# Redesigning a Helical Minibinder Against an Invasion Associated Locus B Family Protein

The target is an invasion associated locus B family protein from Alphaproteobacteria, and the binder is an 85-residue minibinder.

Target sequence: MRALAIAGALAVTGATGAGAEGTERLGQDNDWAAYAAENDGGKTCYTLSTPKDMAPKNVNRDPVYFFVTFRPKDKIRNQVSVIIGYPFKEGSTASVEIGASKFTLFTDDNKAWIDDVAEQDKLVAAMKAGATMTVSGTSHRGTNTSDKYSLSGISASLGRIAKACP

Starting binder sequence: DAFVREQALALLELIAQGGSPADILRVARQEFTPGELVDILEEAERQAKERGVSRSLRRRVRAVRKEFNRQQGRESLREIFDLAQ

A model of the two together, with the target as the first chain:
């Protein structure tokens, strides 16, 4: 029986199995590349891009990515996330600006994402309507970074992942 | 869906008893998948509004949903980063 119990203990039956795993490249649309992957959690489709311009130039940074992800099994769509390429300053936030629109992402270690579905949908809508996007953050050493992305191809790329992960 | 509605009402009662959003979700995840929890949490917020529960309980329900979305984002990003390696 799968029910939320206030006082009862329920057995959870976990199925452990090796599934076929692999990442398929769905296509490139200008500055956005779309992929589909299968793993233990089911099918995941994502599109990603890297910055066209990064400021400042004189800092150590790991690779930087911006993702939009669909995972139908978990009912995730339009999930925005960032790998910023450094550990964020503890307690800081990241921001995304597209034209006049500004969005706040919370941070953990080298990652940032948004925890409000409505805000996430607004951000993706702004991405589809905009030309460029700026992601800003603060490193654990206090360095403020500003990364500029092209939004060219994002609408087509989102179409690919929506089709592959309906 | 009667099942989702029943579980949403049970979840509302659990939330009303207190505890942190993370603790409430830890209990709920013992019984339900993330996809199921999306439906149950959405229904719990709908039921809270329909029944006119206190502002305090409404805020707690929203706090639990926000924590759920935070947890899901963290897990999803971890998986994508692993896949991209």
């Amino acid at each position: 029986m799968r029910a939320l119990a206030i006082a009862g203990a329920l057995a959870v039956t976990g199925a452990t199995g090796a599934g076929a795993e692999g990442t398929e490249r769905l296509g490139q649309d200008n500055d956005w590349a779309a992929y589909a992957a299968e793993n233990d959690g089911g099918k995941t489709c994502y599109t990603l891009s890297t910055p066209k311009d990064m400021a400042p130039k004189n800092v150590n940074r790991d690779p930087v990515y911006f993702f939009v992800t669909f995972r139908p099994k978990d009912k995730i769509r339009n999930q925005v996330s960032v790998i910023i390429g450094y550990p964020f300053k503890e307690g800081s936030t990241a921001s995304v600006e597209i034209g006049a629109s500004k969005f706040t992402l919370f941070t953990d270690d080298n990652k940032a994402w948004i925890d409000d579905v409505a805000e996430q949908d607004k951000l993706v809508a702004a991405m589809k309507a905009g030309a460029t996007m700026t992601v800003s953050g603060t490193s654990h050493r206090g360095t403020n970074t500003s990364d500029k992305y092209s939004l060219s191809g994002i609408s087509a790329s989102l179409g690919r992942i929506a089709k592959a992960c309906p | 869906d009667a099942f989702v509605r029943e579980q949403a009402l049970a979840l509302l009662e659990l939330i009303a008893q207190g505890g942190s959003p993370a603790d409430i979700l830890r209990v709920a995840r013992q019984e339900f998948t993330p996809g199921e929890l999306v439906d149950i949490l959405e229904e719990a917020e709908r039921q809270a509004k329909e029944r006119g529960v206190s502002r305090s309980l409404r805020r707690r329900v929203r706090a639990v949903r926000k924590e759920f979305n935070r947890q899901q984002g963290r897990e999803s990003l971890r998986e994508i980063f692993d896949l991209a390696q």

The structures are computed models, and every effect on binding reported here comes from a calculated interface score, not from an experiment.

The target's site is mostly strand surface, with greasy residues such as Tyr46, Phe67, Ile83 and Trp113 beside charged ones: Arg71, Asp74, Lys75, Asp108 and Asp115. The starting binder lays helix 4 across it. There, binder Arg70 and Arg74 form salt bridges with target Asp115 and Asp108, while Leu77 and Ile80 cover the greasy patch. Binder Asp39, in helix 3, pairs with target Lys75. Helices 1 and 2 and the loop after them touch the target's first few residues.

In each round, substitutions are made in the best design so far, called the template.

## Round 1: glutamate 31 to leucine, glutamate 36 to arginine

Q: Glutamate 31 ends helix 2 and glutamate 36 lies early in helix 3. What do these two substitutions do together?

A: The pair is predicted to be deleterious, so the template stays. Glu31 packs on target Ala3, and Glu36 forms a salt bridge with target Arg2. The new complex is not modelled confidently enough to read contacts, but arginine 36 would probably set like charges against each other.

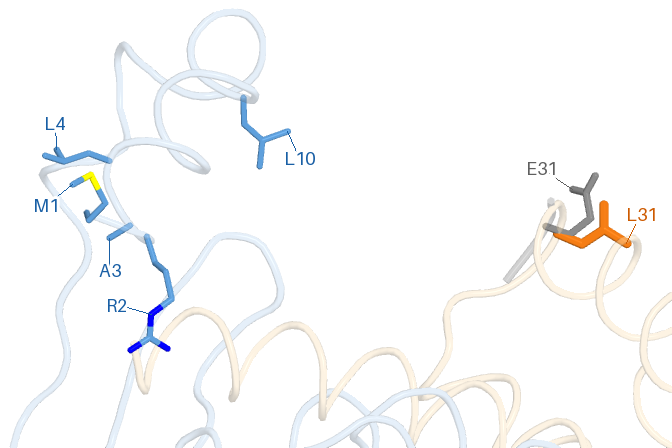
Glutamate 31 to leucine, with the old side chain gray, the new one orange and target residues, including Arg2, Ala3 and Leu4, blue. Dashes in these pictures mark polar contacts in a single prediction; the text follows the consensus of the predictions, so the two can differ.

## Round 2: glutamine 17 to valine, glutamine 72 to tyrosine

Q: Glutamine 17 is in helix 1 and glutamine 72 in helix 4. How does the design respond to a smaller greasy side chain at one and an aromatic ring at the other?

A: This pair is also predicted to be deleterious, and the template is kept. Gln17 only grazes target Ile6, and Gln72 lightly touches Asp74, Ile76 and Gln79. Without a reliable model of the new complex, the contacts cannot explain the result.

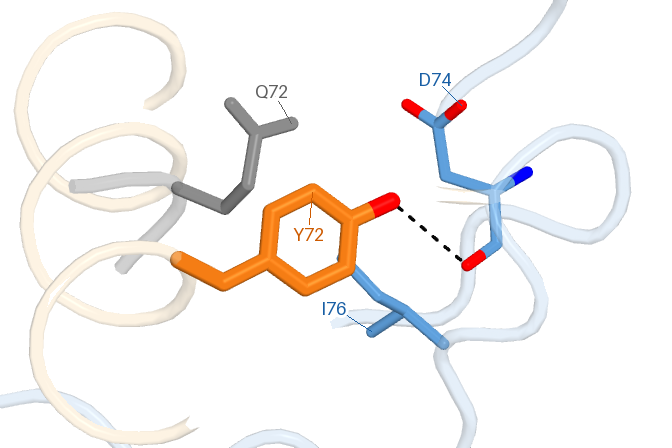
Glutamine 72 to tyrosine, drawn with target Asp74 and Ile76.

## Round 3: glutamine 30 to methionine, glutamate 31 to isoleucine

Q: These neighbours sit at the end of helix 2. What follows when both become greasy?

A: The change is predicted to be strongly deleterious, and neither substitution is kept. Gln30 has only a faint contact with target Val12, while Glu31 packs on Ala3. No trustworthy new contacts are available, so the size of the drop goes unexplained.

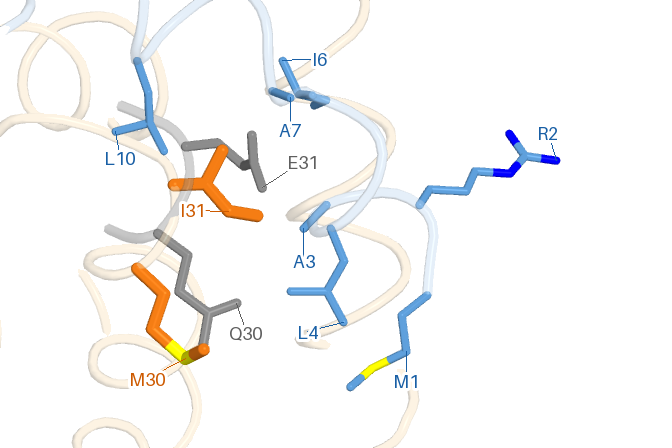
Glutamine 30 to methionine and glutamate 31 to isoleucine, near target Arg2, Ala3, Leu4 and Ile6.

## Round 4: glutamine 30 to isoleucine, serine 76 to aspartate

Q: Glutamine 30 changes again, now alongside serine 76 in helix 4. What is the effect?

A: A strongly deleterious effect is predicted, and the template is unchanged. Ser76 hydrogen-bonds to target Gln79. What aspartate does there is unknown, because the new interface is not confidently placed, and the two substitutions cannot be separated.

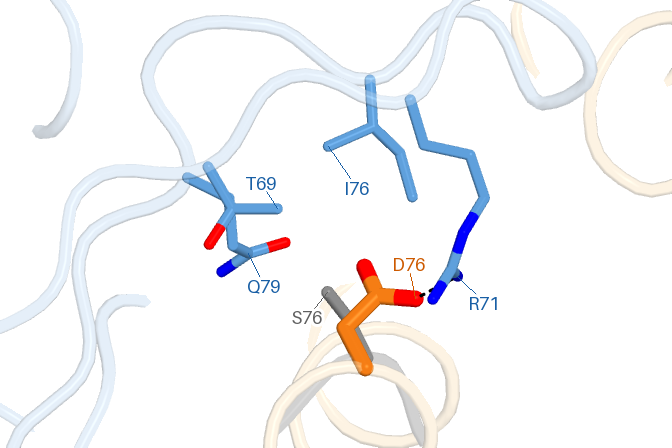
Serine 76 to aspartate, with target Thr69, Arg71, Ile76 and Gln79.

## Round 5: glutamine 17 to leucine, aspartate 39 to glutamate

Q: Glutamine 17 becomes greasy, and aspartate 39 in helix 3 gains length but keeps its charge. Does the pair help?

A: No: it is predicted to be deleterious, and the template stands. Glu39 keeps both the packing and the salt bridge with target Lys75, and Leu17 still only brushes Ile6. Elsewhere, binder Glu31 loses its packing on Ala3, a small change that may not account for the result.

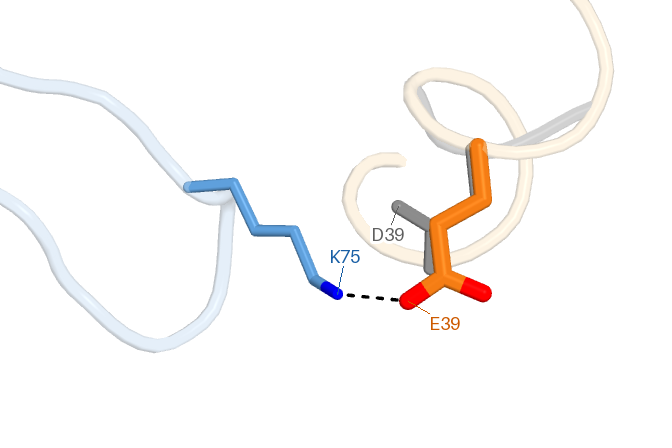
Aspartate 39 to glutamate, beside target Lys75.

## Round 6: glutamate 31 to tyrosine, glycine 35 to alanine

Q: Glutamate 31 takes an aromatic ring, and glycine 35, early in helix 3, gains a methyl group. What changes?

A: Overall, little: the pair is predicted to be neutral and is not carried forward. Tyr31 has no lasting contact, and Gln7 and Phe32 lose contacts with the target's first residues. Against that, Ala35 packs on target Asp74 and Lys75, and Leu77 adds Trp113. These gains and losses may offset one another.

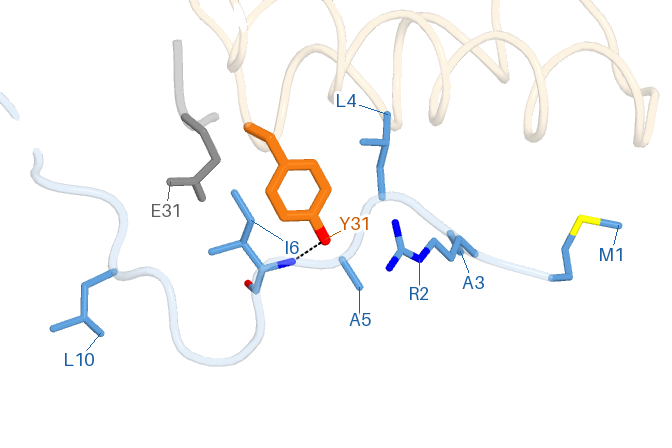
Glutamate 31 to tyrosine, near target Arg2, Ala3, Leu4 and Ile6.

## Round 7: arginine 58 to methionine, serine 76 to threonine

Q: Both positions are in helix 4. What do a greasy residue at 58 and one extra methyl group at 76 bring?

A: The pair is predicted to be beneficial and becomes part of the template. Residue 58 has no steady contact before or after. Thr76 keeps serine's hydrogen bond to target Gln79 and also packs on Gln79 and Thr69, so the added methyl is a likely contributor, though the two substitutions were not tested apart.

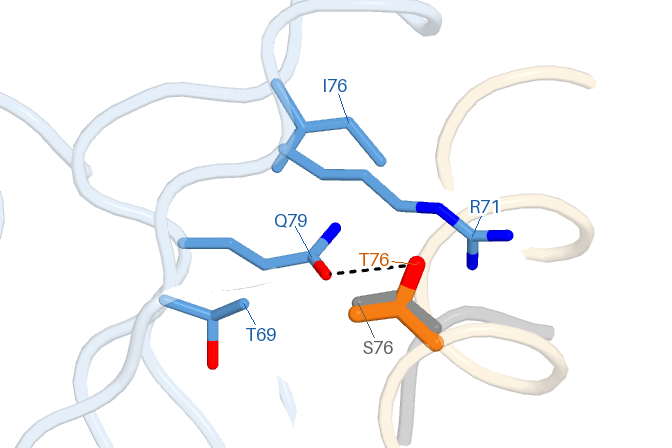
Serine 76 to threonine, with target Thr69, Arg71, Ile76 and Gln79.

## Round 8: glutamate 6 to arginine, aspartate 82 to glutamate

Q: One substitution reverses a charge in helix 1, and the other lengthens an acid in helix 4. Does either register?

A: Together they are predicted to be neutral, and the template is retained. Neither position holds a steady target contact before or after, which fits the flat result. Thr76 loses its packing on Gln79 but keeps the hydrogen bond.

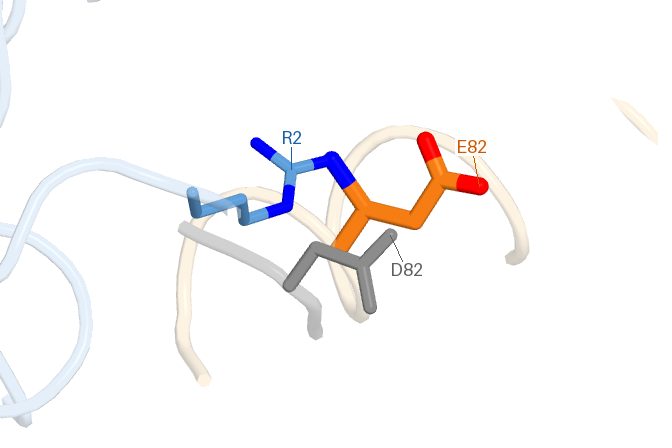
Aspartate 82 to glutamate, drawn with target Arg2.

## Round 9: glutamate 67 to alanine, glutamate 79 to leucine

Q: Two acids in helix 4 are replaced by greasy residues. What is the outcome?

A: A beneficial effect is predicted, and both substitutions are carried forward. Residue 67 has no steady contact in either version. Glu79 gives up a salt bridge with target Arg71, yet Leu79 still packs on that residue. The pose shifts, with Gln72 gaining Ile76 and several greasy contacts lost, so the contacts do not clearly explain the gain.

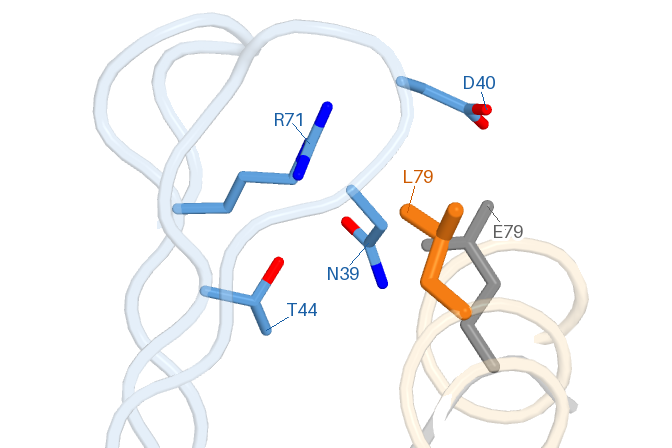
Glutamate 79 to leucine, with target Asn39, Asp40, Thr44 and Arg71.

## Round 10: glutamine 7 to asparagine, arginine 65 to lysine

Q: Both substitutions are conservative, one in helix 1 and one in helix 4. Can they matter?

A: They are predicted to be beneficial, and the template takes both. Neither residue steadily touches the target, before or after. The pose shifts again, and Gln72 and Thr76 now hydrogen-bond to target Arg71. Any benefit is probably indirect.

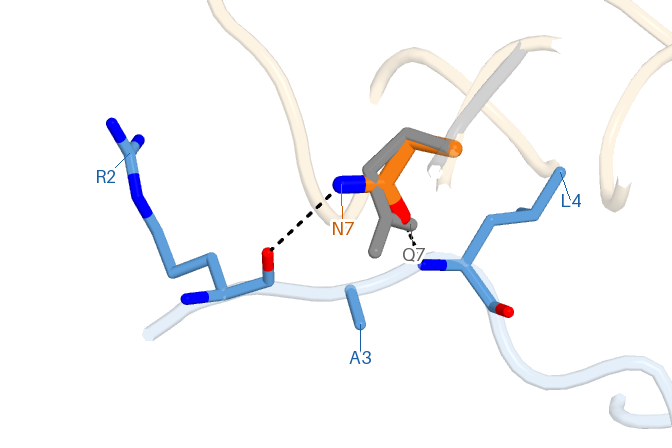
Glutamine 7 to asparagine, with the old binder laid onto the new pose and target Arg2, Ala3 and Leu4 shown.

## Round 11: glutamate 50 to lysine, phenylalanine 81 to leucine

Q: Glutamate 50 in helix 3 reverses its charge, and phenylalanine 81 in helix 4 loses its ring. What happens?

A: The pair is predicted to be beneficial and joins the template. Residue 50 makes no steady contact. Leu81 keeps target Ile83 but drops Phe67. As the pose moves, Ile80 regains Thr69, Arg74 packs on Asp108, and Gln72 exchanges Arg71 for the backbone of Asp74. These gains may outweigh the lost ring contact.

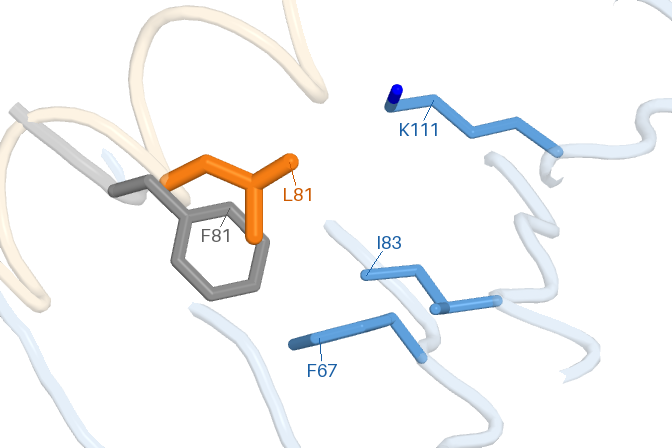
Phenylalanine 81 to leucine, with target Phe67, Ile83 and Lys111.

## Round 12: methionine 58 to arginine, leucine 83 to proline

Q: Residue 58 returns to arginine, while leucine 83, near the end of helix 4, becomes proline. What is the combined effect?

A: It is predicted to be neutral, and the template keeps methionine and leucine. Leu83 packs on target Ala37 and Asn39, whereas Pro83 touches that area only lightly. Gln72 and Thr76 regain hydrogen bonds to Arg71, which may compensate.

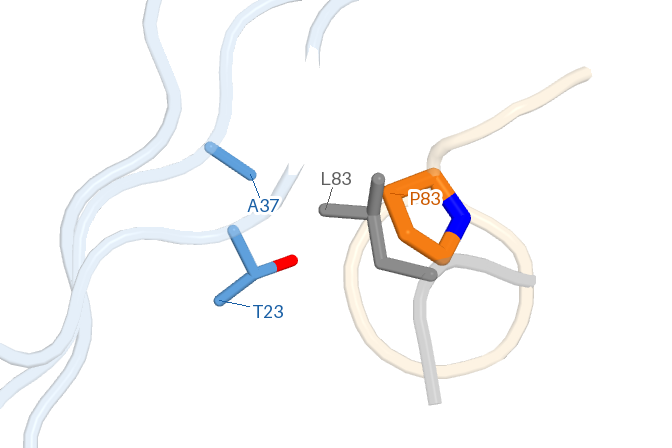
Leucine 83 to proline, with the old binder laid onto the new pose and target Thr23 and Ala37 shown.

## Round 13: arginine 74 to glutamine, threonine 76 to histidine

Q: Two contact residues in helix 4 change at once. How does the interface cope?

A: Poorly: the pair is predicted to be strongly deleterious and is dropped. Gln74 still hydrogen-bonds to target Asp108 and packs on Trp113, but the salt bridge is gone. His76 trades Thr69 and Gln79 for Asp74 and Ile76, and Gln72 loses its contacts with those same two residues. Loss of arginine's charge beside Asp108 is one likely cause.

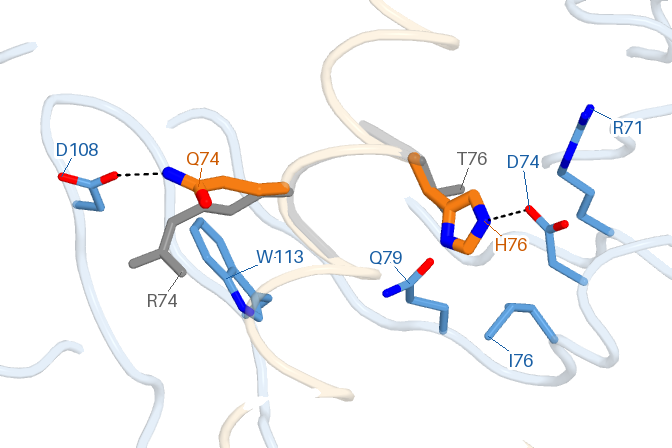
Arginine 74 to glutamine and threonine 76 to histidine, with the old binder laid onto the new pose near target Asp74, Gln79, Asp108 and Trp113.

## Round 14: proline 34 to alanine, leucine 79 to isoleucine

Q: Proline 34 opens helix 3, and leucine 79 sits late in helix 4. Do these modest substitutions shift the balance?

A: They are predicted to be neutral, so the template remains. Ala34 still packs on target Asp74. Ile79 holds Arg71 and adds Thr44 but loses a backbone hydrogen bond to Asn39. Similar size and greasiness may explain the small effect.

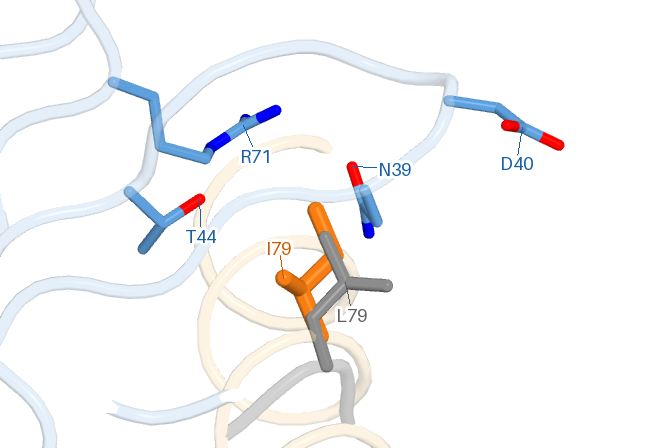
Leucine 79 to isoleucine, with target Asn39, Asp40, Thr44 and Arg71.

## Round 15: arginine 70 to leucine, glycine 73 to tryptophan

Q: In helix 4, a charged residue becomes greasy and the smallest residue becomes the largest. What results?

A: The outcome is predicted to be strongly deleterious, and the template is untouched. Arg70 loses its salt bridge with target Asp115. Trp73 gains contacts with Gln79, Ser81, Asp108, Lys111 and Trp113, but the pose shifts, and Asn69 and Arg74 lose packing. The new bulk probably displaces established contacts.

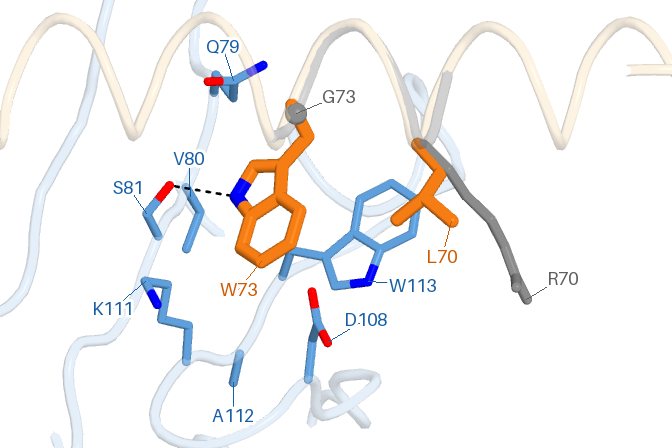
Arginine 70 to leucine and glycine 73 to tryptophan, with the old binder laid onto the new pose near target Ser81, Asp108, Lys111 and Trp113.

## Round 16: aspartate 39 to glutamine, leucine 79 to glutamine

Q: Aspartate 39 loses its charge, and leucine 79 turns polar. What is the verdict?

A: Neutral, by prediction, and neither substitution is adopted. Gln39 still packs on target Lys75 without the salt bridge. Gln79 swaps its contacts with Asn39 and Arg71 for a hydrogen bond to Thr44. New hydrogen bonds from Gln72 and Thr76 to Arg71 may make up the difference.

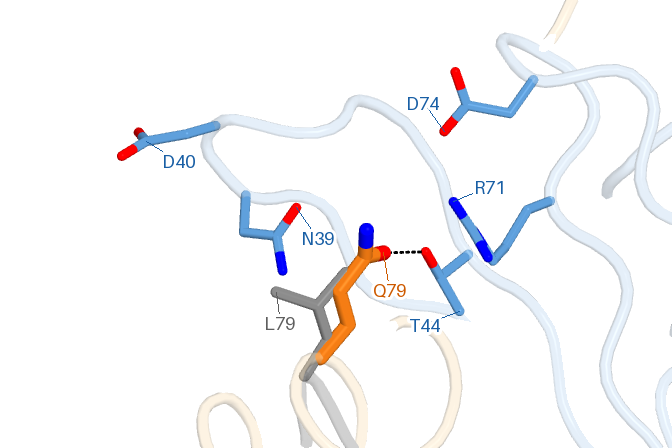
Leucine 79 to glutamine, with target Asn39, Asp40, Thr44, Arg71 and Asp74.

## Round 17: threonine 76 to leucine, isoleucine 80 to tyrosine

Q: Both residues in helix 4 get bigger, one greasy and one aromatic. Does more surface help?

A: The pair is predicted to be strongly deleterious, and the template persists. Leu76 packs on target Thr69, Ile76 and Gln79 but cannot keep threonine's side-chain hydrogen bond. Tyr80 keeps Tyr46 and Phe67 and hydrogen-bonds to Thr69. The pose shifts, costing contacts from Gln72 and Gly73, perhaps because the larger side chains fit less well.

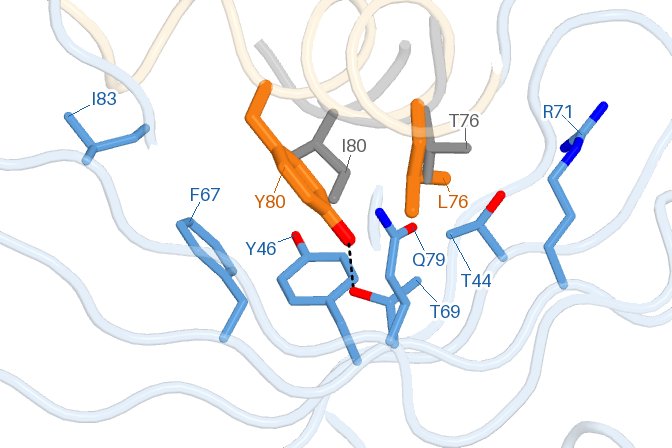
Threonine 76 to leucine and isoleucine 80 to tyrosine, with the old binder laid onto the new pose near target Tyr46, Phe67, Thr69 and Gln79.

## Round 18: glycine 35 to aspartate, arginine 70 to histidine

Q: Helix 3 gains an acid at 35, and helix 4 exchanges arginine 70 for histidine. What is the effect?

A: It is predicted to be strongly deleterious, and the template stays as it was. Asp35 packs on target Asp74 and Lys75. His70 keeps Phe106 and gains Trp113 but loses the salt bridge with Asp115, a likely part of the cost. Gln72 also loses its contacts.

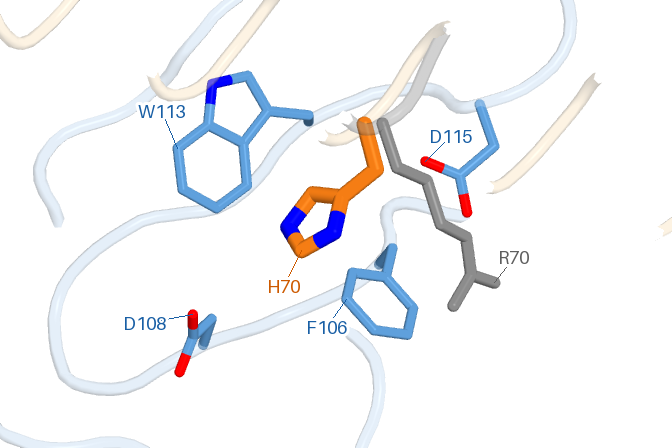
Arginine 70 to histidine, with target Phe106, Asp108, Trp113 and Asp115.

## The best design

The template set in round 11 is the overall best, and it is predicted to be far better than the start. It carries eight substitutions, at positions 7, 50, 58, 65, 67, 76, 79 and 81.

Final binder sequence: DAFVRENALALLELIAQGGSPADILRVARQEFTPGELVDILEEAERQAKKRGVSRSLMRRVRAVKKAFNRQQGRETLRLILDLAQ

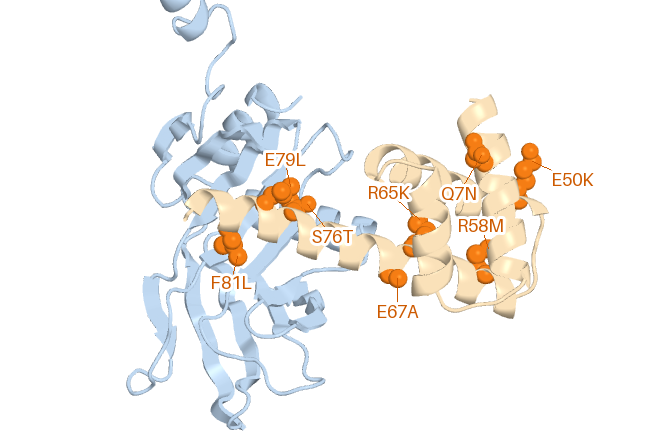
The whole final complex, with the target pale blue, the binder pale orange and the side chains that differ from the start as orange spheres.

## What this target wants from a binder

The predictions favor a helix 4 that puts positive charge against the target's acids and compact greasy side chains against its strands. Arginine at 70 and 74 faces target Asp115 and Asp108. Every replacement tried at either position came with a strongly deleterious prediction, though always beside a second substitution.

At 76, the predictions favor threonine, small and able to hydrogen-bond to Gln79; aspartate, histidine and leucine all appeared in strongly deleterious pairs. Leucine 77 and isoleucine 80 cover the greasy patch around Phe67, and tyrosine at 80 is doubtful. Glycine suits 73, where tryptophan coincided with a displaced pose. Leucine serves at 81. Position 79 looks tolerant, since isoleucine and glutamine were both neutral in their pairs.

In helix 3, aspartate 39 pairs with Lys75, but that salt bridge may not be essential, because glutamine came out neutral in its pair. Greasy substitutions at 17, 30 and 31 are best avoided, as is acid at 35, although none was tested alone. Several predicted gains also involve residues with no steady target contact, so contacts alone do not tell the whole story.